# Reshaping a minibinder for an adenylate kinase homolog

The target was the adenylate kinase isoenzyme 6 homolog from Dikarya.

Target sequence: MSESFNSKDTFESSTSTLSTTSRLRPNILLCGTPGTGKTTHALRLCRLHSLNHFPVGDIVQKNNCHEGKDEFWDAYIVNERKLLKQLKADIIYGGVVLDWHTCNFFPIDWIDLVVVLRTNHTILWDRLVERKYNLRKIQENNEAEIMQIVLEEAITSFGPERVMVLTSDTLDQVEENIKQISMWIQQWKPHNFPNKE

Starting binder sequence: MSEEERERRLLLALMYLELALSKLDEVAKKHPEEEGEEYEYYLREAREIKERVKAGELLTEEEERALDRAFKFAREVLSRQ

A model of the two together, with the target as the first chain:
């Protein structure tokens, strides 16, 4: 029986029969304003369903998928082309849980489910203070949540039928959210995209 | 609740109100044709809520929902550009 993931790091041929319609496990995008619990949900789902967590913020920083910092907001300007290039092989293989605060630049055929996490703006404020965000970042993120920016982008980009909207104010809600997403994962089947049927 | 927590919640209430009023003002500037009965209703509600918050009262759930409706109206109008 296999003992170490690292010592059994196997090559995967890019010439496999996997295609955009043949991935055997779903790709999920967890999005929402910073502080809504994306990473918590991603880690729980990956543990439960043996999916692979891709913390996009870490990837952007570690692989220099950015064009420097926005001077006003003290945040990295994402280089979307570099980021998508870094992710492509894993997306094609399938079983990916992406964790990022926006959703609108991911190709629609990469993602089987978009989960948008929502948090009451009062609770969100307190969480961002605990993260030690400066006042501008707290205010910007709180306003974005109030104005439903991520939710509207998700619906516009992927359509309402592919979007699952979940509230993440309490630990009990996190547990219920994991249950709902897990039910979706268990019912998901590799997709045929019939043009007429 | 603690006095510190109450002060934070009042700050949040003021920010929420000022954002709502700011978006309604943006509607009036960019879409003056929308300054009808619905716009006036949301503006009046926000101003009444602001007077309570300036007096030191926290937002009620009903007042938060009223501001949510004003935000929904403003988002829909402003997206028509």
């Amino acid at each position: 029986m296999s003992e170490s993931f690292n010592s059994k790091d196997t090559f995967e041929s890019s010439t496999s029969t996997l295609s955009t319609t043949s991935r055997l496990r779903p790709n999920i995008l967890l999005c929402g304003t910073p502080g809504t619990g994306k990473t918590t949900h991603a880690l729980r789902l990956c543990r439960l369903h043996s999916l692979n967590h891709f913390p996009v913020g870490d990837i952007v920083q570690k692989n220099n998928c950015h064009e420097g910092k926005d001077e006003f907001w003290d945040a990295y300007i994402v280089n979307e082309r570099k980021l998508l290039k870094q992710l492509k092989a894993d997306i094609i293989y399938g079983g990916v849980v992406l964790d990022w605060h926006t959703c609108n630049f991911f190709p629609i055929d990469w993602i089987d489910l978009v989960v948008v996490l929502r948090t009451n703006h009062t609770i969100l404020w307190d969480r961002l203070v605990e993260r030690k965000y400066n006042l501008r970042k707290i205010q910007e993120n709180n306003e974005a949540e109030i104005m439903q920016i991520v939710l509207e982008e998700a619906i516009t980009s992927f359509g309402p039928e592919r979007v699952m909207v979940l509230t993440s104010d309490t630990l009990d809600q996190v547990e219920e959210n994991i249950k709902q997403i897990s039910m979706w994962i268990q019912q998901w089947k590799p997709h045929n995209f019939p043009n007429k049927e | 609740m603690s006095e510190e927590e109450r002060e934070r919640r009042l700050l949040l209430a003021l920010m929420y109100l000022e954002l709502a009023l700011s978006k309604l003002d943006e509607v009036a500037k960019k879409h003056p044709e929308e300054e009808g009965e619905e716009y006036e209703y949301y503006l009046r509600e926000a101003r009444e809520i602001k007077e309570r918050v300036k007096a030191g009262e926290l937002l009620t759930e009903e007042e938060e929902r009223a501001l949510d409706r004003a935000f929904k109206f403003a988002r829909e109008v402003l997206s028509r550009q």

All the structures here, and the binding outcomes drawn from them, were computed rather than measured.

## Helix 3 beside the target's Gln148

Introducing Arg75Lys into the binder's helix 3 lowered its predicted affinity. Arg75 had rested against the target's Met147 and hydrogen-bonded to Gln148 in the adjoining loop, whereas the variant could not be placed with confidence. Lysine keeps the charge, so arginine's reach and broad hydrogen-bonding tip may have mattered. The starting design remained the template, the best design so far and the basis for the next variant.

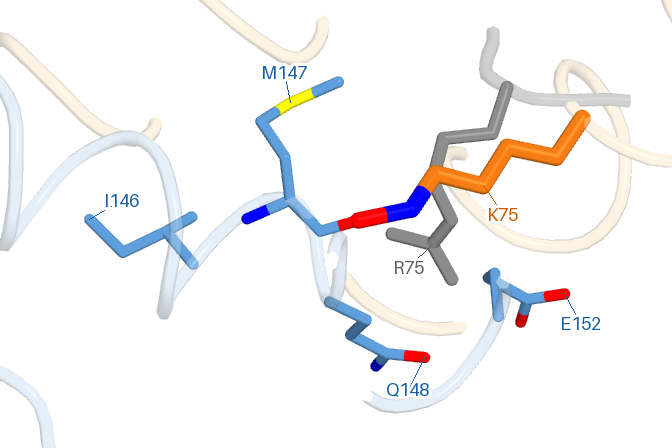
Arg75Lys, with the old side chain in gray, the new one in orange, and the target's Ile146, Met147, Gln148 and Glu152 in blue. Throughout, dashed lines are the polar contacts of just the one model drawn; the text goes by what most predictions agree on, which may be fewer bonds.

## Along the face of helix 1

In the modelled complex, the Leu12Gln variant bound more favorably than the template. Leu12 had touched the target's Thr122 and Trp125, and glutamine kept only the tryptophan contact. Elsewhere, the binder's Arg8 settled against Trp125 and its Glu64 gained a hydrogen bond to the target's His121, so the benefit may have been indirect. This variant became the template.

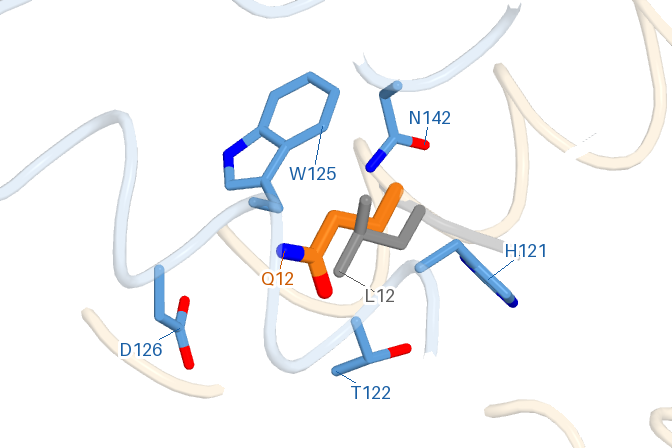
Leu12Gln near the target's His121, Thr122 and Trp125.

The model suggested that Leu19Val left affinity lower than before. Leu19 had lain against the target's Glu143 and Ile146, and no reliable binding arrangement emerged with valine. The shorter side chain, also less suited to a helix, probably could not fill the same space. Leucine stayed.

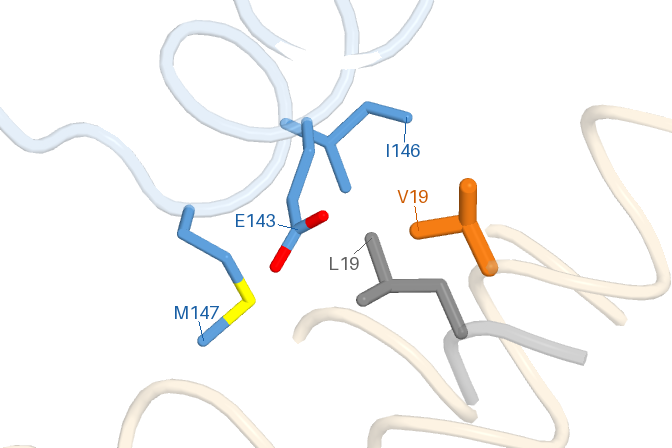
Leu19Val beside the target's Glu143, Ile146 and Met147.

Predicted binding after Gln12Met was greatly reduced. Gln12 had leaned on the target's Trp125, but the variant's position on the target was uncertain. Methionine can also pack against an aromatic ring, so the contacts did not explain the drop. The template kept glutamine.

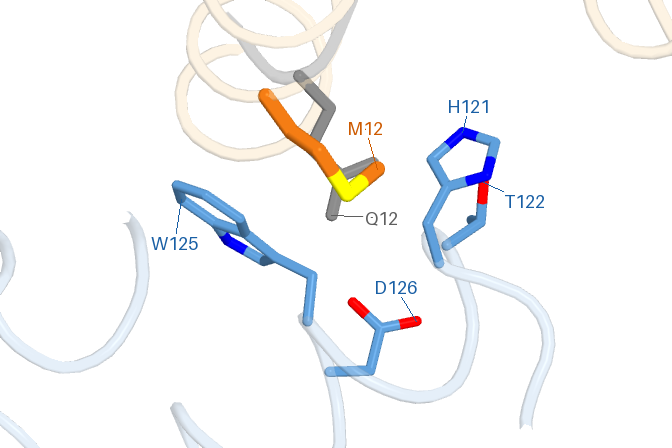
Gln12Met with the target's His121, Thr122, Trp125 and Asp126.

With Tyr16Gln installed, the design was expected to be a far inferior binder. Tyr16 had packed against the target's His121 and Ile146, and glutamine yielded no dependable model of the complex. A flexible amide presumably could not replace the broad aromatic surface, and tyrosine was retained.

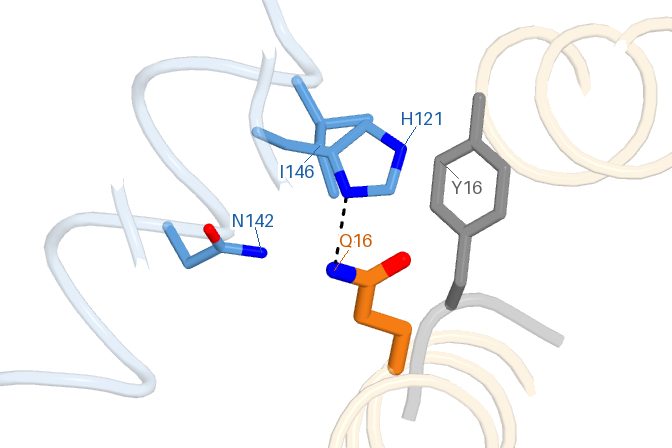
Tyr16Gln near the target's His121, Asn142 and Ile146.

## Around the target's Met147

Introducing Lys23Met into helix 1 sharply lowered predicted affinity. Lys23 had lain alongside the target's Met147, while the variant had no convincing placement. Methionine offers similar nonpolar length, which hinted that lysine's charged tip mattered. The template did not change.

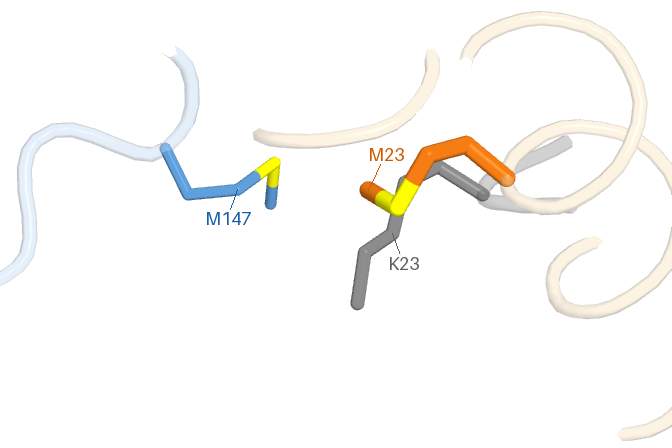
Lys23Met next to the target's Met147.

In the computed complex, the Arg75Leu variant bound less favorably than the template. In that template, Arg75 reached from helix 3 to the target's Met147 and Gln148 and hydrogen-bonded to the backbone of Ile146. The variant's contacts were too uncertain to read, but a leucine side chain cannot form such a bond. As with lysine, the result suggested a need for arginine's long polar reach, and Arg75 stayed.

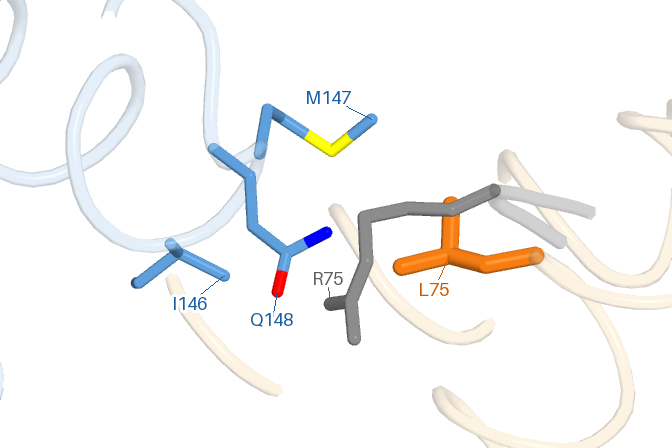
Arg75Leu beside the target's Ile146, Met147 and Gln148.

## From the target's Trp125 to Met147

The model suggested that Met15Phe, in helix 1, left affinity much higher than before. Met15 had touched the target's Trp125 and Gln139. Phenylalanine kept those partners and extended to Asn142 and Glu143, while the binder's Lys23 gained a salt bridge to Glu143. The wide, rigid ring probably filled this space against the target's helices more completely. Phe15 joined Gln12 in the template.

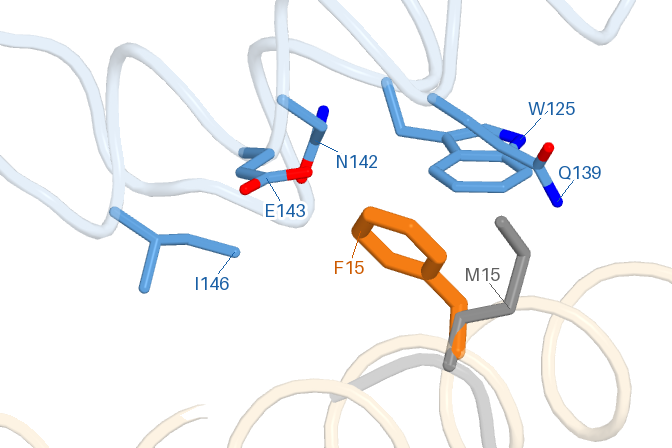
Met15Phe among the target's Trp125, Gln139, Asn142 and Glu143.

Computed binding after Ala74Val, in helix 3, improved. Alanine had made no consistent target contact, and valine only grazed Met147. Farther off, the binder's Gln12 gained hydrogen bonds to the target's Thr122 and the backbone of His121. The added bulk may have adjusted how the binder sat, since the direct contact explained little. Val74 was carried forward.

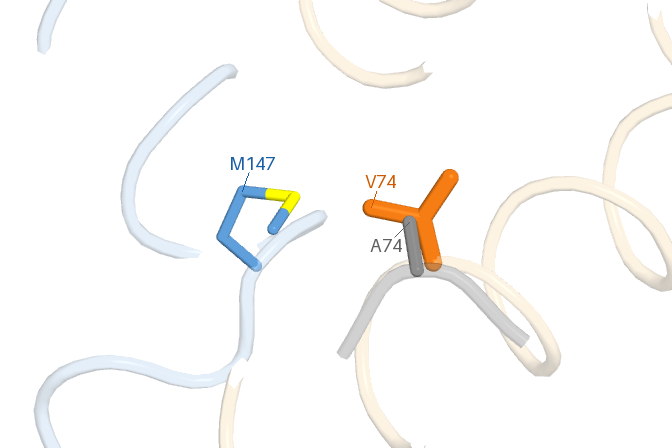
Ala74Val near the target's Met147.

With Lys23Phe installed in helix 1, the design was predicted to be a much poorer binder. The ring lay against the target's Glu143 and Met147, but lysine's salt bridge to Glu143 was gone. The binder's Leu11 also left Trp125, and its Gln12 lost the newly gained hydrogen bonds. New bonds from the binder's Tyr16 to the target's His121 and Asn142 apparently did not compensate. An uncharged ring was likely a poor neighbor for glutamate, and Lys23 stayed.

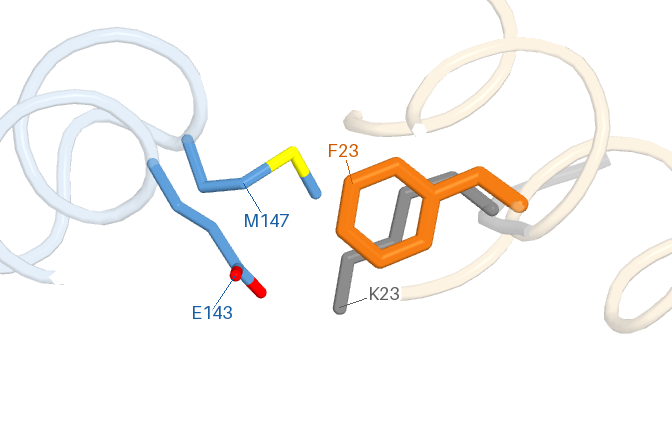
Lys23Phe beside the target's Glu143 and Met147.

## Helix 1 against the target's Trp125

Introducing Gln12Met into the current template kept predicted affinity about the same. Methionine preserved the packing against the target's Thr122 and Trp125 but gave up glutamine's hydrogen bonds to His121 and Thr122. This replacement had been very costly earlier, so an interface with Phe15 and Val74 perhaps depended less on position 12. Gln12 remained.

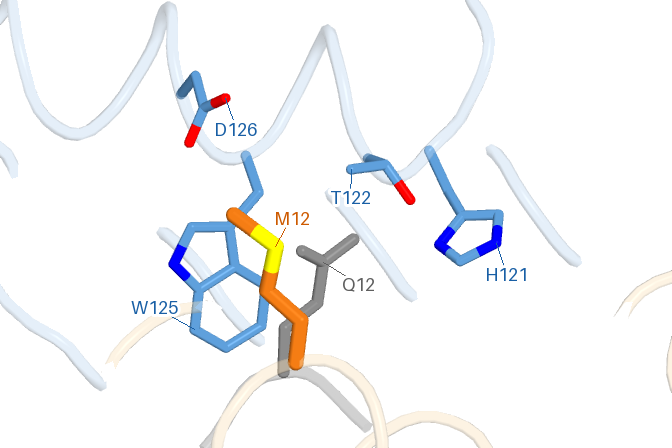
Gln12Met in the later template, with the target's His121, Thr122 and Trp125.

In the modelled complex, the Phe15Leu variant bound less favorably than the template. Leucine still touched the target's Trp125 and Gln139 but, like methionine, missed Asn142 and Glu143. The binder's Lys23 lost its salt bridge and Leu11 its packing, while contacts with the target's Thr122 were rearranged. Being hydrophobic was apparently not enough without the ring's breadth, and Phe15 was kept.

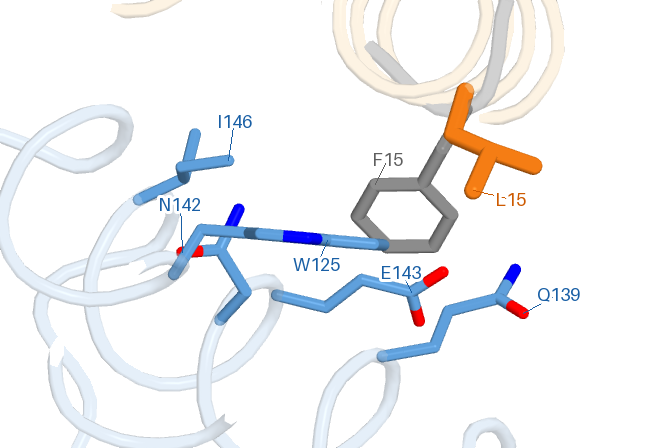
Phe15Leu among the target's Trp125, Gln139, Asn142 and Glu143.

The model suggested that Leu11Glu left affinity roughly where it was. Like leucine, glutamate lay against the target's Trp125, and it also reached Leu135. Its carbon stem may have supplied enough packing despite the charged tip. The template kept Leu11.

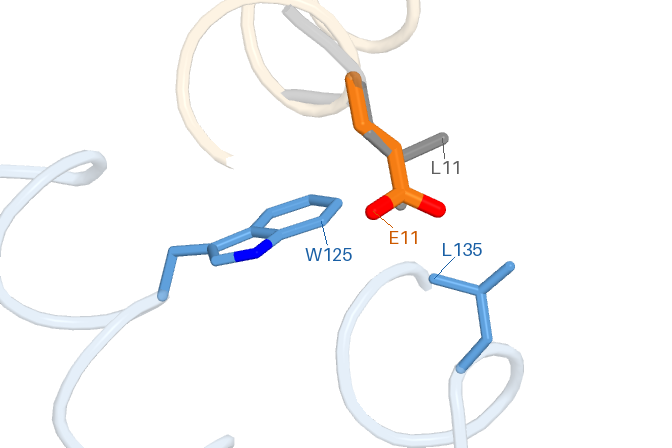
Leu11Glu near the target's Trp125 and Leu135.

Predicted binding after Arg8Ile was essentially unchanged. Arg8 had rested on the target's Trp125 and formed a salt bridge with Asp126, whereas isoleucine only brushed them. That charge pair seemed dispensable, perhaps because water competes well for such groups. The replacement was not carried forward.

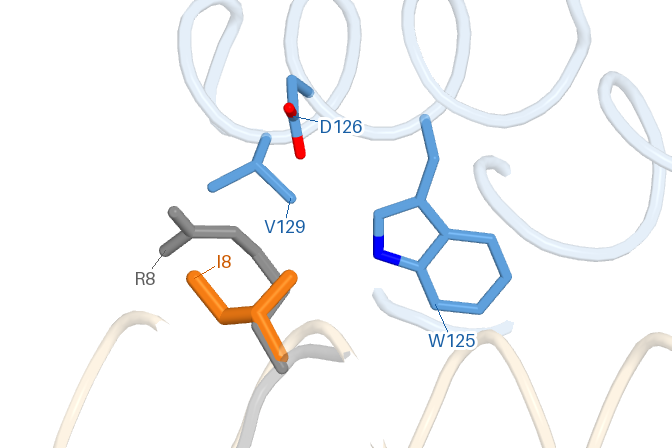
Arg8Ile with the target's Trp125, Asp126 and Val129.

## At the margins of the interface

With Val27Phe installed in helix 1, the design was expected to be an inferior binder. Neither side chain made lasting contact with the target, so the contacts offered no explanation. The larger ring might have disturbed the binder's own packing. Val27 stayed.

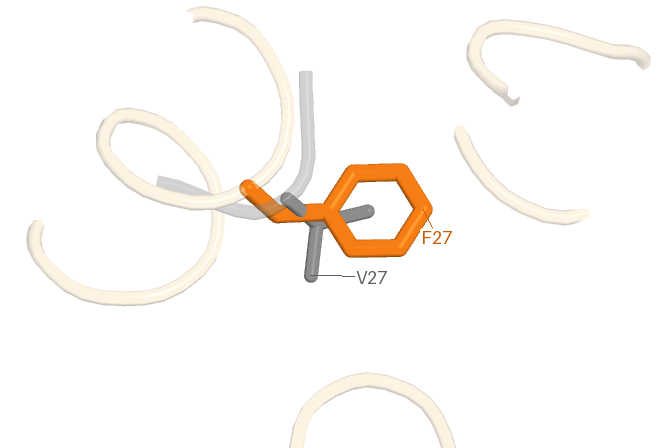
Val27Phe, with no target residue close enough to be drawn.

Introducing Asp68Glu into helix 3 kept computed affinity about level. Neither residue engaged the target steadily, and lengthening the side chain without altering its charge probably changed little. The template retained Asp68.

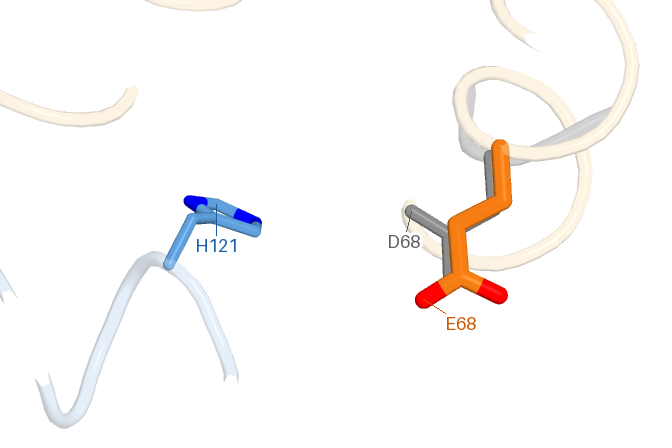
Asp68Glu with the target's His121.

## The middle of helix 1

In the predicted complex, the Lys23Trp variant bound far less favorably than the template. Tryptophan touched the target's Met147 and Glu143, but offered Glu143 a hydrogen bond in place of lysine's salt bridge. The binder's Gln12 also lost its hold on the target's Thr122 and His121 backbone. Every uncharged replacement tried here had fared badly, suggesting that packing could not substitute for positive charge. Lys23 stayed.

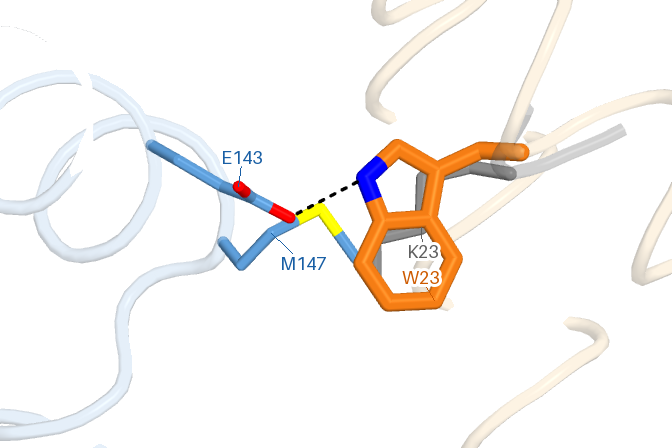
Lys23Trp beside the target's Glu143 and Met147.

The model suggested that Tyr16Phe left affinity about where it was. Phenylalanine met the target's His121 and Ile146 as tyrosine had, although the binder's Gln12 lost its bond to the His121 backbone. Set beside Tyr16Gln, this implied that the ring mattered much more than the hydroxyl. Tyr16 remained.

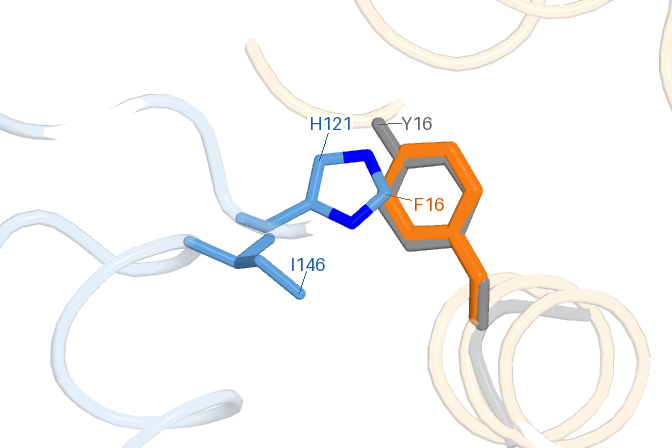
Tyr16Phe near the target's His121 and Ile146.

## The interface as a whole

The best design overall carried Leu12Gln, Met15Phe and Ala74Val. It was predicted to bind far better than the starting design, with a confidently modelled interface.

Final binder sequence: MSEEERERRLLQALFYLELALSKLDEVAKKHPEEEGEEYEYYLREAREIKERVKAGELLTEEEERALDRAFKFVREVLSRQ

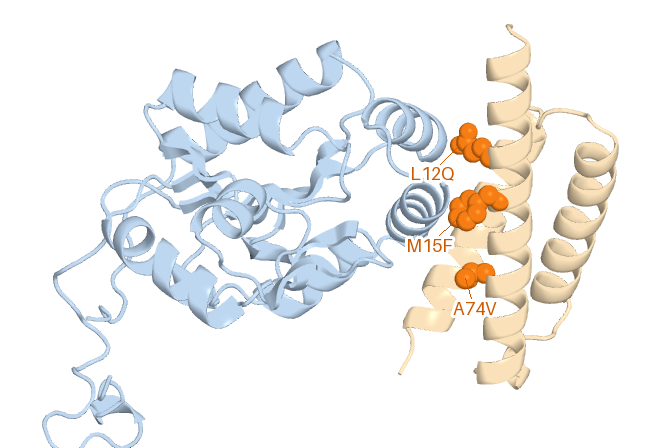
The final complex, with the target in pale blue, the binder in pale orange, and side chains that differ from the start as orange spheres.

The predictions favored a binder anchored by the middle of helix 1. That meant phenylalanine at 15 spanning the target's Trp125 to Glu143, an aromatic ring at 16 against His121 and Ile146, leucine at 19, and lysine at 23 paired with Glu143. On helix 3, they favored arginine at 75 and valine over alanine at 74. The binder's Phe71 also covered the target's Ile146 and Met147, but was never varied.

Glutamine was preferred to leucine at binder position 12, and methionine matched it only in the later template. Positions 8, 11 and 68 each tolerated the one replacement tried. The predictions argued against smaller side chains at 15 and 19, losing the ring at 16, uncharged residues at 23, a bulky ring at 27, and lysine or leucine at 75.